The surface this antibody Fv covers, on a bacterial DUF721 domain-containing protein, is almost entirely helical. It offers a hydrophobic patch of tryptophan, leucine and isoleucine, a stretch of lysines and histidines, and a methionine set among glutamates.

Target: MDKLSDFLNSSLNNKGLSGATGGAVVCFWADEWGKGRFKPISYFRGVLKVSVDSASAAQELQMESHKLIKHLNLIAAQNNGPKVREIRIVNIE

Starting binder: VH: EVKLLESGPGLVQPSQTLSLTCTVSGFSLTSYIVSWVRQPPGKGLEWIAAIYIAGPTEYNSALKSRLSINRDTSKSQVFLKMNSLQTEDTAIYFCTRDGLPDSFDYWGPGTMVTVSS VL: DIQMTQSPPSLSASLGDKVTITCQASQDINAYLAWYQQKPGKAPRQLIRYASQLELGTPSRFSGSGSGRDFSFSISNVASEDIASYYCLQSKWSDTFGAGTKLEIK

Backbone model:
Amino acid sequence: MDKLSDFLNSSLNNKGLSGATGGAVVCFWADEWGKGRFKPISYFRGVLKVSVDSASAAQELQMESHKLIKHLNLIAAQNNGPKVREIRIVNIE
Amino acid sequence: EVKLLESGPGLVQPSQTLSLTCTVSGFSLTSYIVSWVRQPPGKGLEWIAAIYIAGPTEYNSALKSRLSINRDTSKSQVFLKMNSLQTEDTAIYFCTRDGLPDSFDYWGPGTMVTVSS
Amino acid sequence: DIQMTQSPPSLSASLGDKVTITCQASQDINAYLAWYQQKPGKAPRQLIRYASQLELGTPSRFSGSGSGRDFSFSISNVASEDIASYYCLQSKWSDTFGAGTKLEIK
């Protein structure tokens, strides 16, 4: 049994518990997308904050961010989860 | 070392269901989006479907009612089904990897599908 | 739904010419546009991503520009190996190709 899949389904289907749990779901799938190229920090009211460790990593994320947002929102639509409207880079070297 | 290879029936009749398989190697299906793109003979490219790294799917809106894309990540395979085939569905069907914005960076050689009575 | 209007549909050039192909999007797509080359009988090859960034291995005589809705692709010093069809692809919304431009050498 996939513990994370069970957690995500339970959390998204439990109306009224979507706040902090919904943010963790967004950060998890953003992290799976990134594969170490950036680090999700937090989610709040449609904004996913991430950090990167270089200007080139920031540029690459910016070029792909629309597909990441689309991906996160496809997941949200399937699971009644929180939507993402913006990815914000909060730490660049 | 990144490869994609399409396989399919070649010739099918109108109203039948097309089943195509894309077998990939050199990357994981959980790390890259895979799309299907088709090209009718002598005509342009048409994107038709994608499957994202977490499993969600996206379809060309004009074809969505007839399409299904699925995968088996343990076998490194992506599947495309298209119902209610018509002659205008005759095309070369490509699978391709989308790892970056605006980037179909690796393509299979394509498989020809002919829909004819 | 987004439409991509690519012009011209075909183009004849002499060796050494500069040629320009355009794509216009029906909606703002920022810089989420790529250019592909397809030689007869082969799969397409990406030449340019993010409107203007050359892929590794793309000769410098290829260039792209634009943002928003209007985009251009140019080949300076056209060579015989440039005989191909060229396609734009927008990826801000559901992926959509332009209709293509067939380049021939006189």

Binder residues are marked HC (heavy chain) or LC (light chain), and unmarked residues belong to the target. Numbering runs sequentially along each chain. All structures and effects described here are a model's predictions, plausible but unverified by experiment. Each variant is compared with the baseline, the best design so far.

## Variant 1: HC P56R

HC P56R replaces a CDR-H2 proline that rests against Leu74, Ile75 and Gln78. Its predicted effect on binding is a severe impairment, so the baseline stays. The model cannot place the variant reliably. A long, charged arginine is plausibly a poor match for this largely hydrophobic patch.

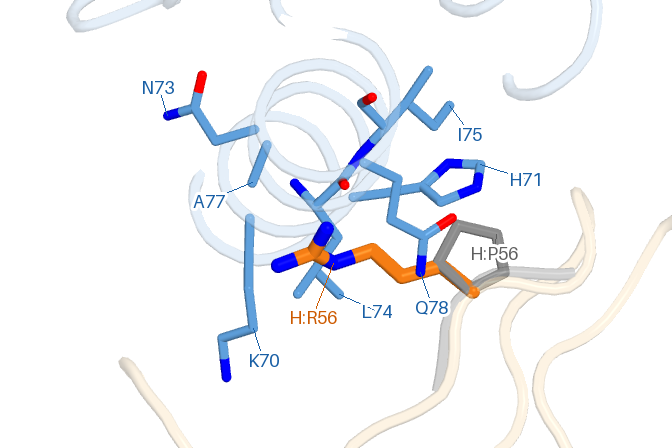
HC P56R overlaid on the baseline pose, with the old side chain gray, the new one orange, and target residues including Leu74, Ile75 and Gln78 blue. Here and below, any dashes link polar atoms that lie close in one sampled model; the text follows the consensus of the predictions, so the two can differ.

## Variant 2: HC S31D and HC Y52P

HC Ser31 only grazes Lys35, while HC Tyr52 lies against His71 and Leu74. Together, HC S31D and HC Y52P seem to diminish predicted affinity sharply, and both are dropped. No dependable pose emerges. Proline removes a broad aromatic surface and may distort CDR-H2, although the aspartate could also contribute.

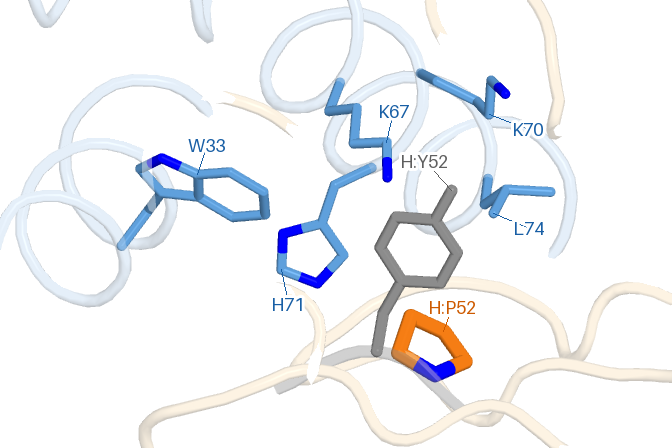
HC Y52P overlaid on the baseline pose, near His71 and Leu74.

## Variant 3: HC E58Q and LC Y50K

HC E58Q neutralizes a salt-bridge partner of Lys70, and LC Y50K replaces a ring packed against Met63. The computed call is strongly unfavorable, and neither is kept. The new contacts are uncertain. Losing the charge pair, putting lysine beside methionine, or both could be responsible.

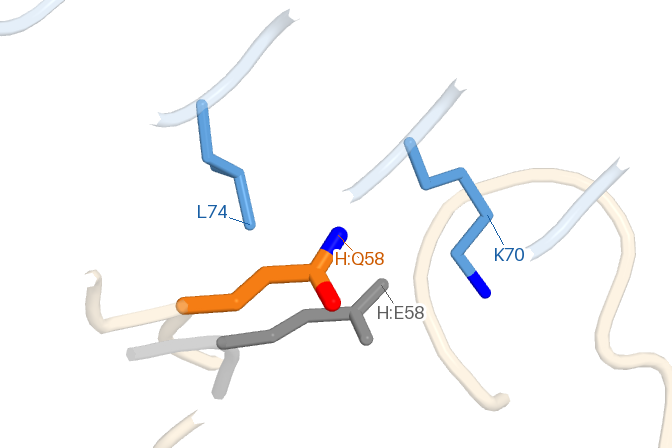
HC E58Q with Lys70 and Leu74.

## Variant 4: HC I33S and HC Y52R

HC I33S changes a CDR-H1 residue touching Trp33, and HC Y52R replaces the ring on His71 and Leu74. Affinity is estimated to be far below that of the baseline, which stands. The model finds no convincing arrangement, perhaps because both mutations put more polar groups where there was nonpolar packing.

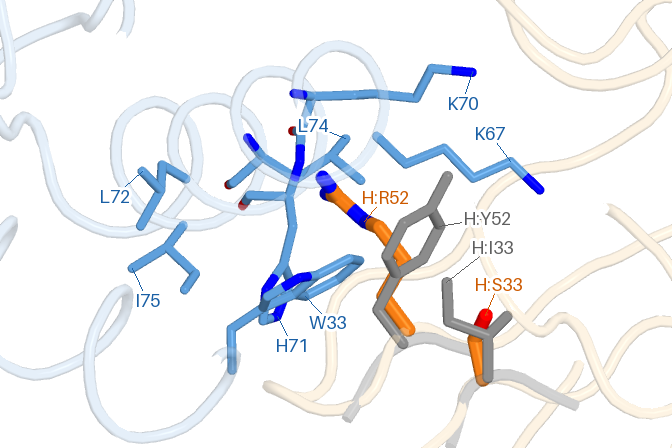
HC Y52R and HC I33S overlaid on the baseline pose, near Trp33, His71 and Leu74.

## Variant 5: LC D95S

LC D95S removes a CDR-L3 carboxylate that pairs with Lys67. The variant is expected to bind on par with the baseline and is not adopted. Serine makes no lasting contact, but HC Leu100 now leans on Lys67. That packing, and the lysine's other partner, HC Asp98, may cushion the loss.

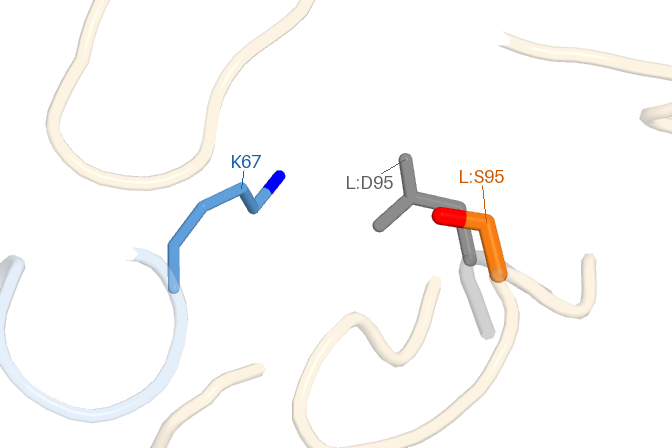
LC D95S with Lys67.

## Variant 6: HC D98S and LC Y32F

HC D98S removes the CDR-H3 salt bridge to Lys67. LC Y32F takes the hydroxyl from a tyrosine that hydrogen-bonds to the Gln62 backbone and contacts Met63 and His66. The prediction is a major impairment, and both are discarded. No trustworthy pose results. Each mutation deletes a polar interaction, and either loss could matter.

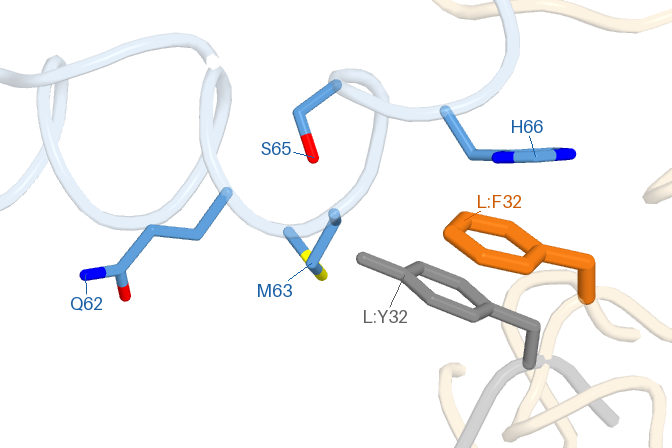
LC Y32F with Gln62, Met63 and His66.

## Variant 7: HC Y52L and LC R49T

HC Y52L replaces the tyrosine on His71 and Leu74, while LC R49T changes a framework arginine that brushes Met63. The pair appears to weaken modelled binding greatly and is set aside. The binder's placement is unresolved. Leucine may be unable to imitate a flat ring, though the framework change clouds that reading.

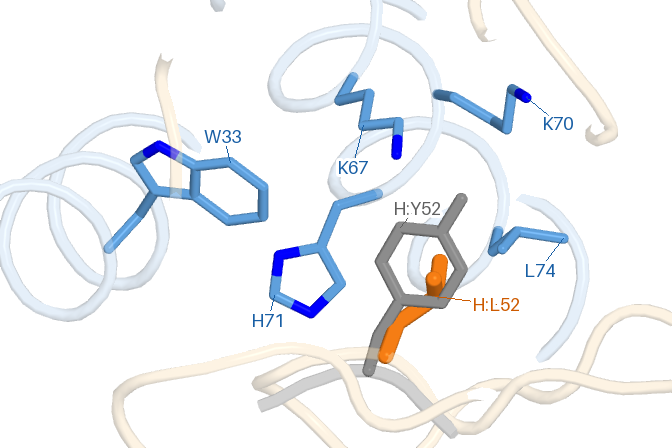
HC Y52L overlaid on the baseline pose, near His71 and Leu74.

## Variant 8: HC I33P and HC Y52L

HC Y52L now comes with HC I33P, altering the contacts with His71, Leu74 and Trp33. The computed verdict is highly unfavorable, leaving the baseline unchanged. No contacts can be read with confidence. Suspicion of the leucine grows, but proline could independently disturb CDR-H1.

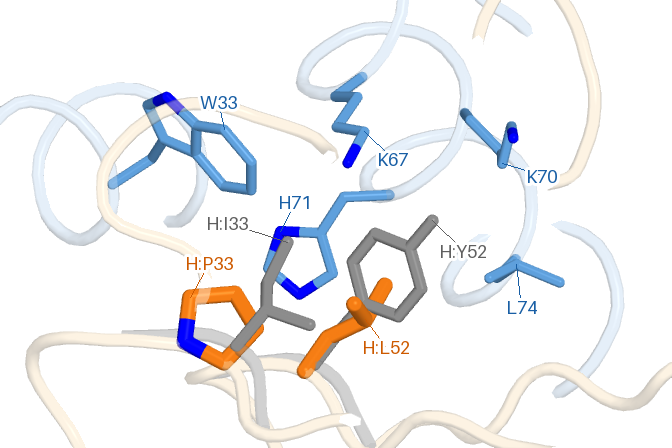
HC Y52L and HC I33P overlaid on the baseline pose, near Trp33, His71 and Leu74.

## Variant 9: HC I33A and HC P56V

HC I33A shortens the side chain on Trp33, and HC P56V replaces the proline on Leu74, Ile75 and Gln78. Estimated affinity is close to the baseline's, so neither carries forward.

Alanine loses hold of Trp33, while valine keeps the proline's partners. The HC Ala54 backbone hydrogen bond moves from His71 to Asn9, the HC Thr57 backbone bonds to Gln78, HC Thr30 meets Met1, and HC Pro101 leaves Met63. A compact nonpolar residue apparently suits HC position 56 better than arginine, though these rearrangements may conceal offsetting effects.

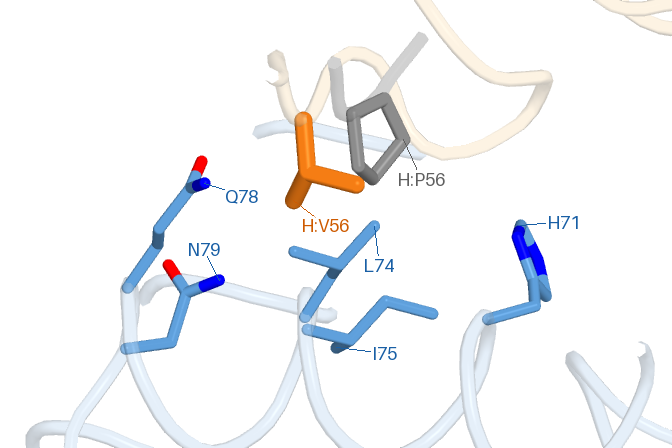
HC P56V with Leu74, Ile75 and Gln78.

## Variant 10: HC I53P and LC W93G

HC I53P changes a residue nestled against Trp33 and His71. LC W93G removes a tryptophan whose backbone hydrogen-bonds to Lys70. This is predicted to be a better binder, and it becomes the baseline.

Both new residues keep their predecessors' contacts, so these do not explain the gain. Proline might steady CDR-H2, or glycine might shed unhelpful bulk, but their effects cannot be separated.

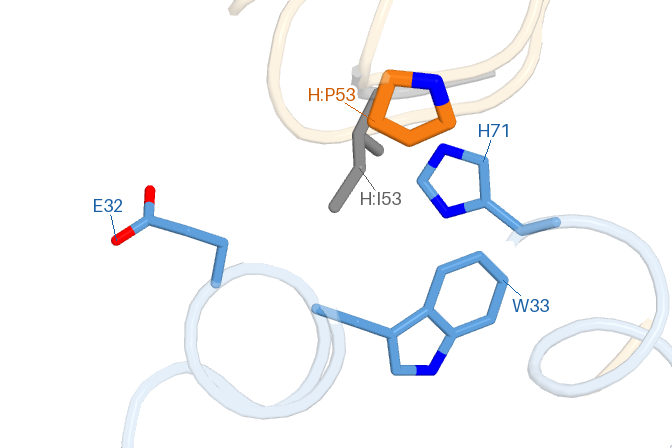
HC I53P with Glu32, Trp33 and His71.

## Variant 11: HC Y52L and LC Y50V

HC Y52L replaces a ring that now spans Lys70, His71 and Leu74, and LC Y50V replaces one on Met63. The model points to a large impairment, and neither is retained. It settles on no clear pose. Smaller, branched side chains probably cover these surfaces less well than tyrosines do.

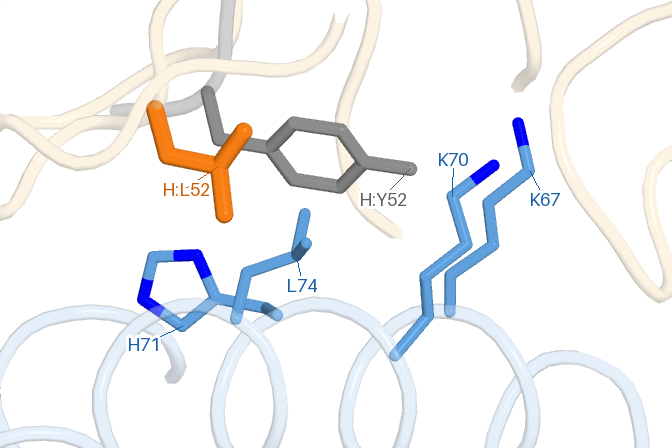
HC Y52L with Lys70, His71 and Leu74.

## Variant 12: HC Y52T and LC S91T

HC Y52T replaces that same ring on Lys70, His71 and Leu74. LC S91T adds a methyl to a serine whose backbone and side chain hydrogen-bond to His66. The pair seems to cut predicted affinity steeply and is rejected. The bound geometry is uncertain, but lost aromatic packing or crowding near His66 could account for the drop.

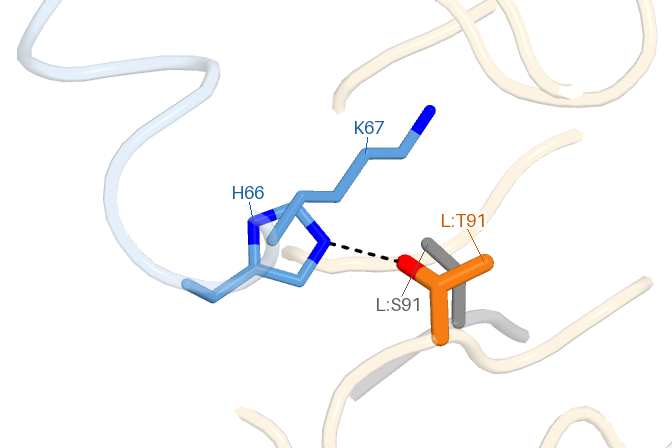
LC S91T with His66 and Lys67.

## Variant 13: LC Q53V

LC Q53V changes a CDR-L2 glutamine lying against Met63. The computed call on binding is neutral, and glutamine stays. Valine scarcely reaches the methionine, suggesting that this contact contributes little.

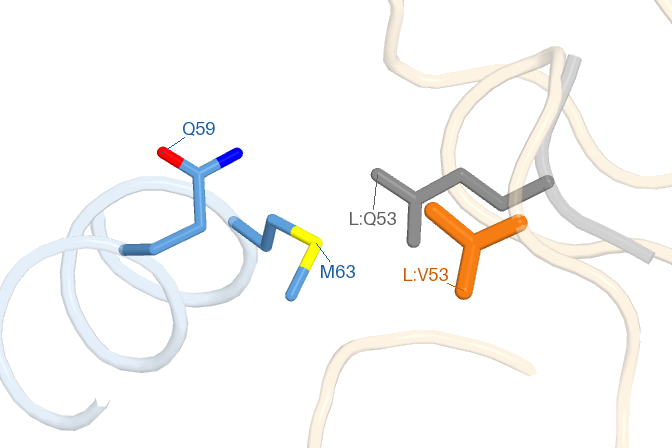
LC Q53V with Gln59 and Met63.

## Variant 14: HC L100F and HC D102S

HC L100F enlarges a CDR-H3 residue that currently touches Trp33. HC D102S replaces an aspartate that sits against His66 and Lys67, hydrogen-bonding to the first and salt-bridging the second. Affinity is estimated to be higher than the baseline's, and both mutations carry forward.

Phenylalanine packs against Arg37, Glu60 and Glu64, serine has no persistent contact, and HC Pro101 loses its packing with Met63. The ring may usefully cover the aliphatic stems of those charged side chains, while Lys67 may have enough acidic partners already. Neither mutation can be credited alone.

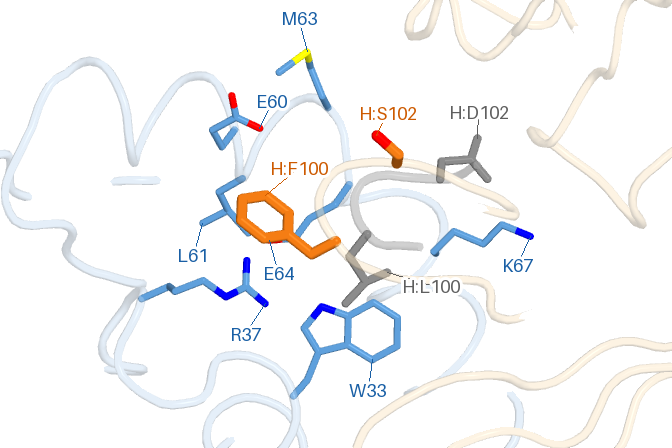
HC L100F and HC D102S with Trp33, Arg37, Glu60, Glu64 and Lys67.

## Variant 15: HC E58D

HC E58D shortens the acid paired with Lys70. The prediction is a probable wash, so glutamate remains. Aspartate preserves the salt bridge, although the LC Gly93 backbone loses its hydrogen bond to that lysine. Exact side-chain length appears to matter little here.

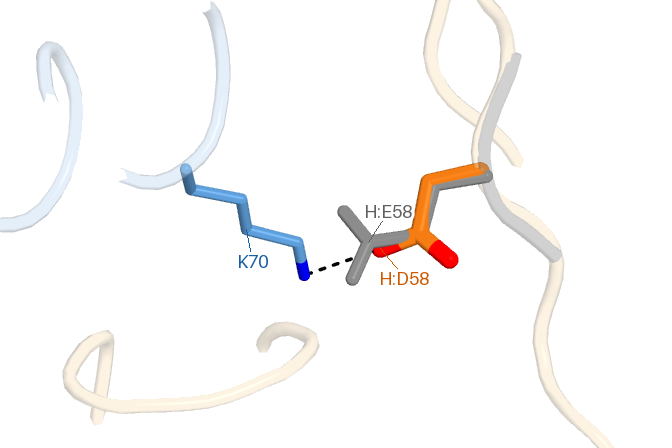
HC E58D with Lys70.

## Variant 16: HC P101S

HC P101S replaces a CDR-H3 proline that now only skims Glu60. The variant is expected to bind better than the baseline and is kept. Serine hydrogen-bonds to Glu60 and packs against Met63. Proline cannot donate a hydrogen bond, so offering a donor to the glutamate is a plausible source of the gain.

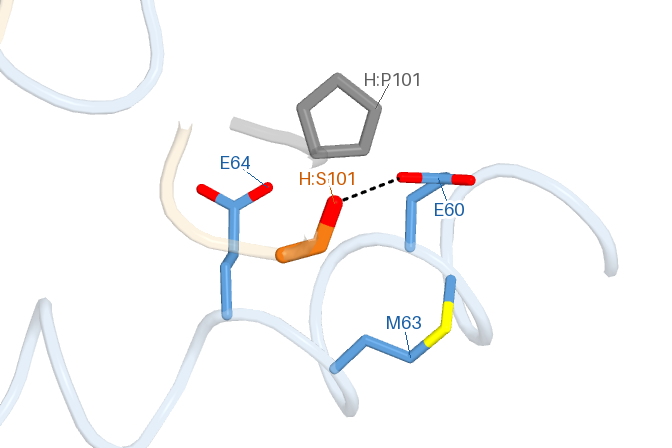
HC P101S with Glu60, Met63 and Glu64.

## The final design

The best design is variant 16, carrying HC I53P, HC L100F, HC P101S, HC D102S and LC W93G. It is predicted to bind far better than the starting antibody.

Final binder: VH: EVKLLESGPGLVQPSQTLSLTCTVSGFSLTSYIVSWVRQPPGKGLEWIAAIYPAGPTEYNSALKSRLSINRDTSKSQVFLKMNSLQTEDTAIYFCTRDGFSSSFDYWGPGTMVTVSS VL: DIQMTQSPPSLSASLGDKVTITCQASQDINAYLAWYQQKPGKAPRQLIRYASQLELGTPSRFSGSGSGRDFSFSISNVASEDIASYYCLQSKGSDTFGAGTKLEIK

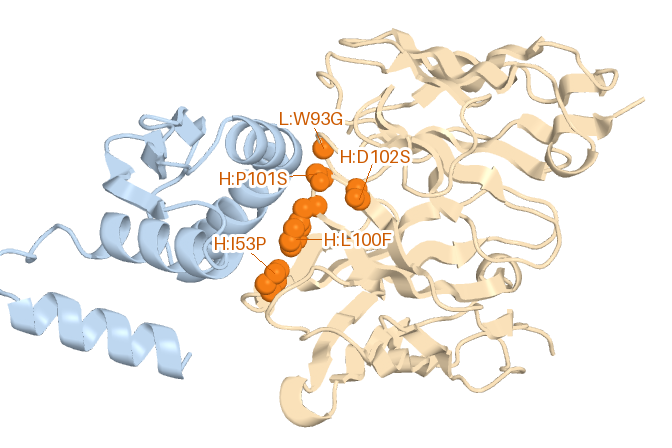
The final complex, with the target pale blue, the binder pale orange, and side chains that differ from the start as orange spheres.

## What this target wants

Over Trp29, Trp33, His71, Leu74 and Ile75, the predictions favor compact nonpolar residues (HC Pro53, HC Ala54 and HC Pro56) beside the aromatic HC Tyr52. Every variant replacing that tyrosine fares much worse, although each also carries a second mutation.

At the lysines, the favored designs supply acids: glutamate or aspartate at HC position 58 for Lys70, and HC Asp98 for Lys67, where LC Asp95 appears dispensable. Around Gln62, Met63 and His66, they retain the rings of LC Tyr32 and LC Tyr50 and the hydrogen bonds of LC Tyr32 and LC Ser91. Near the glutamates, the final model has HC Phe100 against Trp33 and Glu64, with Glu60 held by a hydrogen bond from HC Ser101 and a salt bridge from LC Arg49.

The predictions argue most directly against arginine at HC position 56. With less certainty about individual residues, they also discourage replacing the interface tyrosines or neutralizing HC Glu58 and HC Asp98.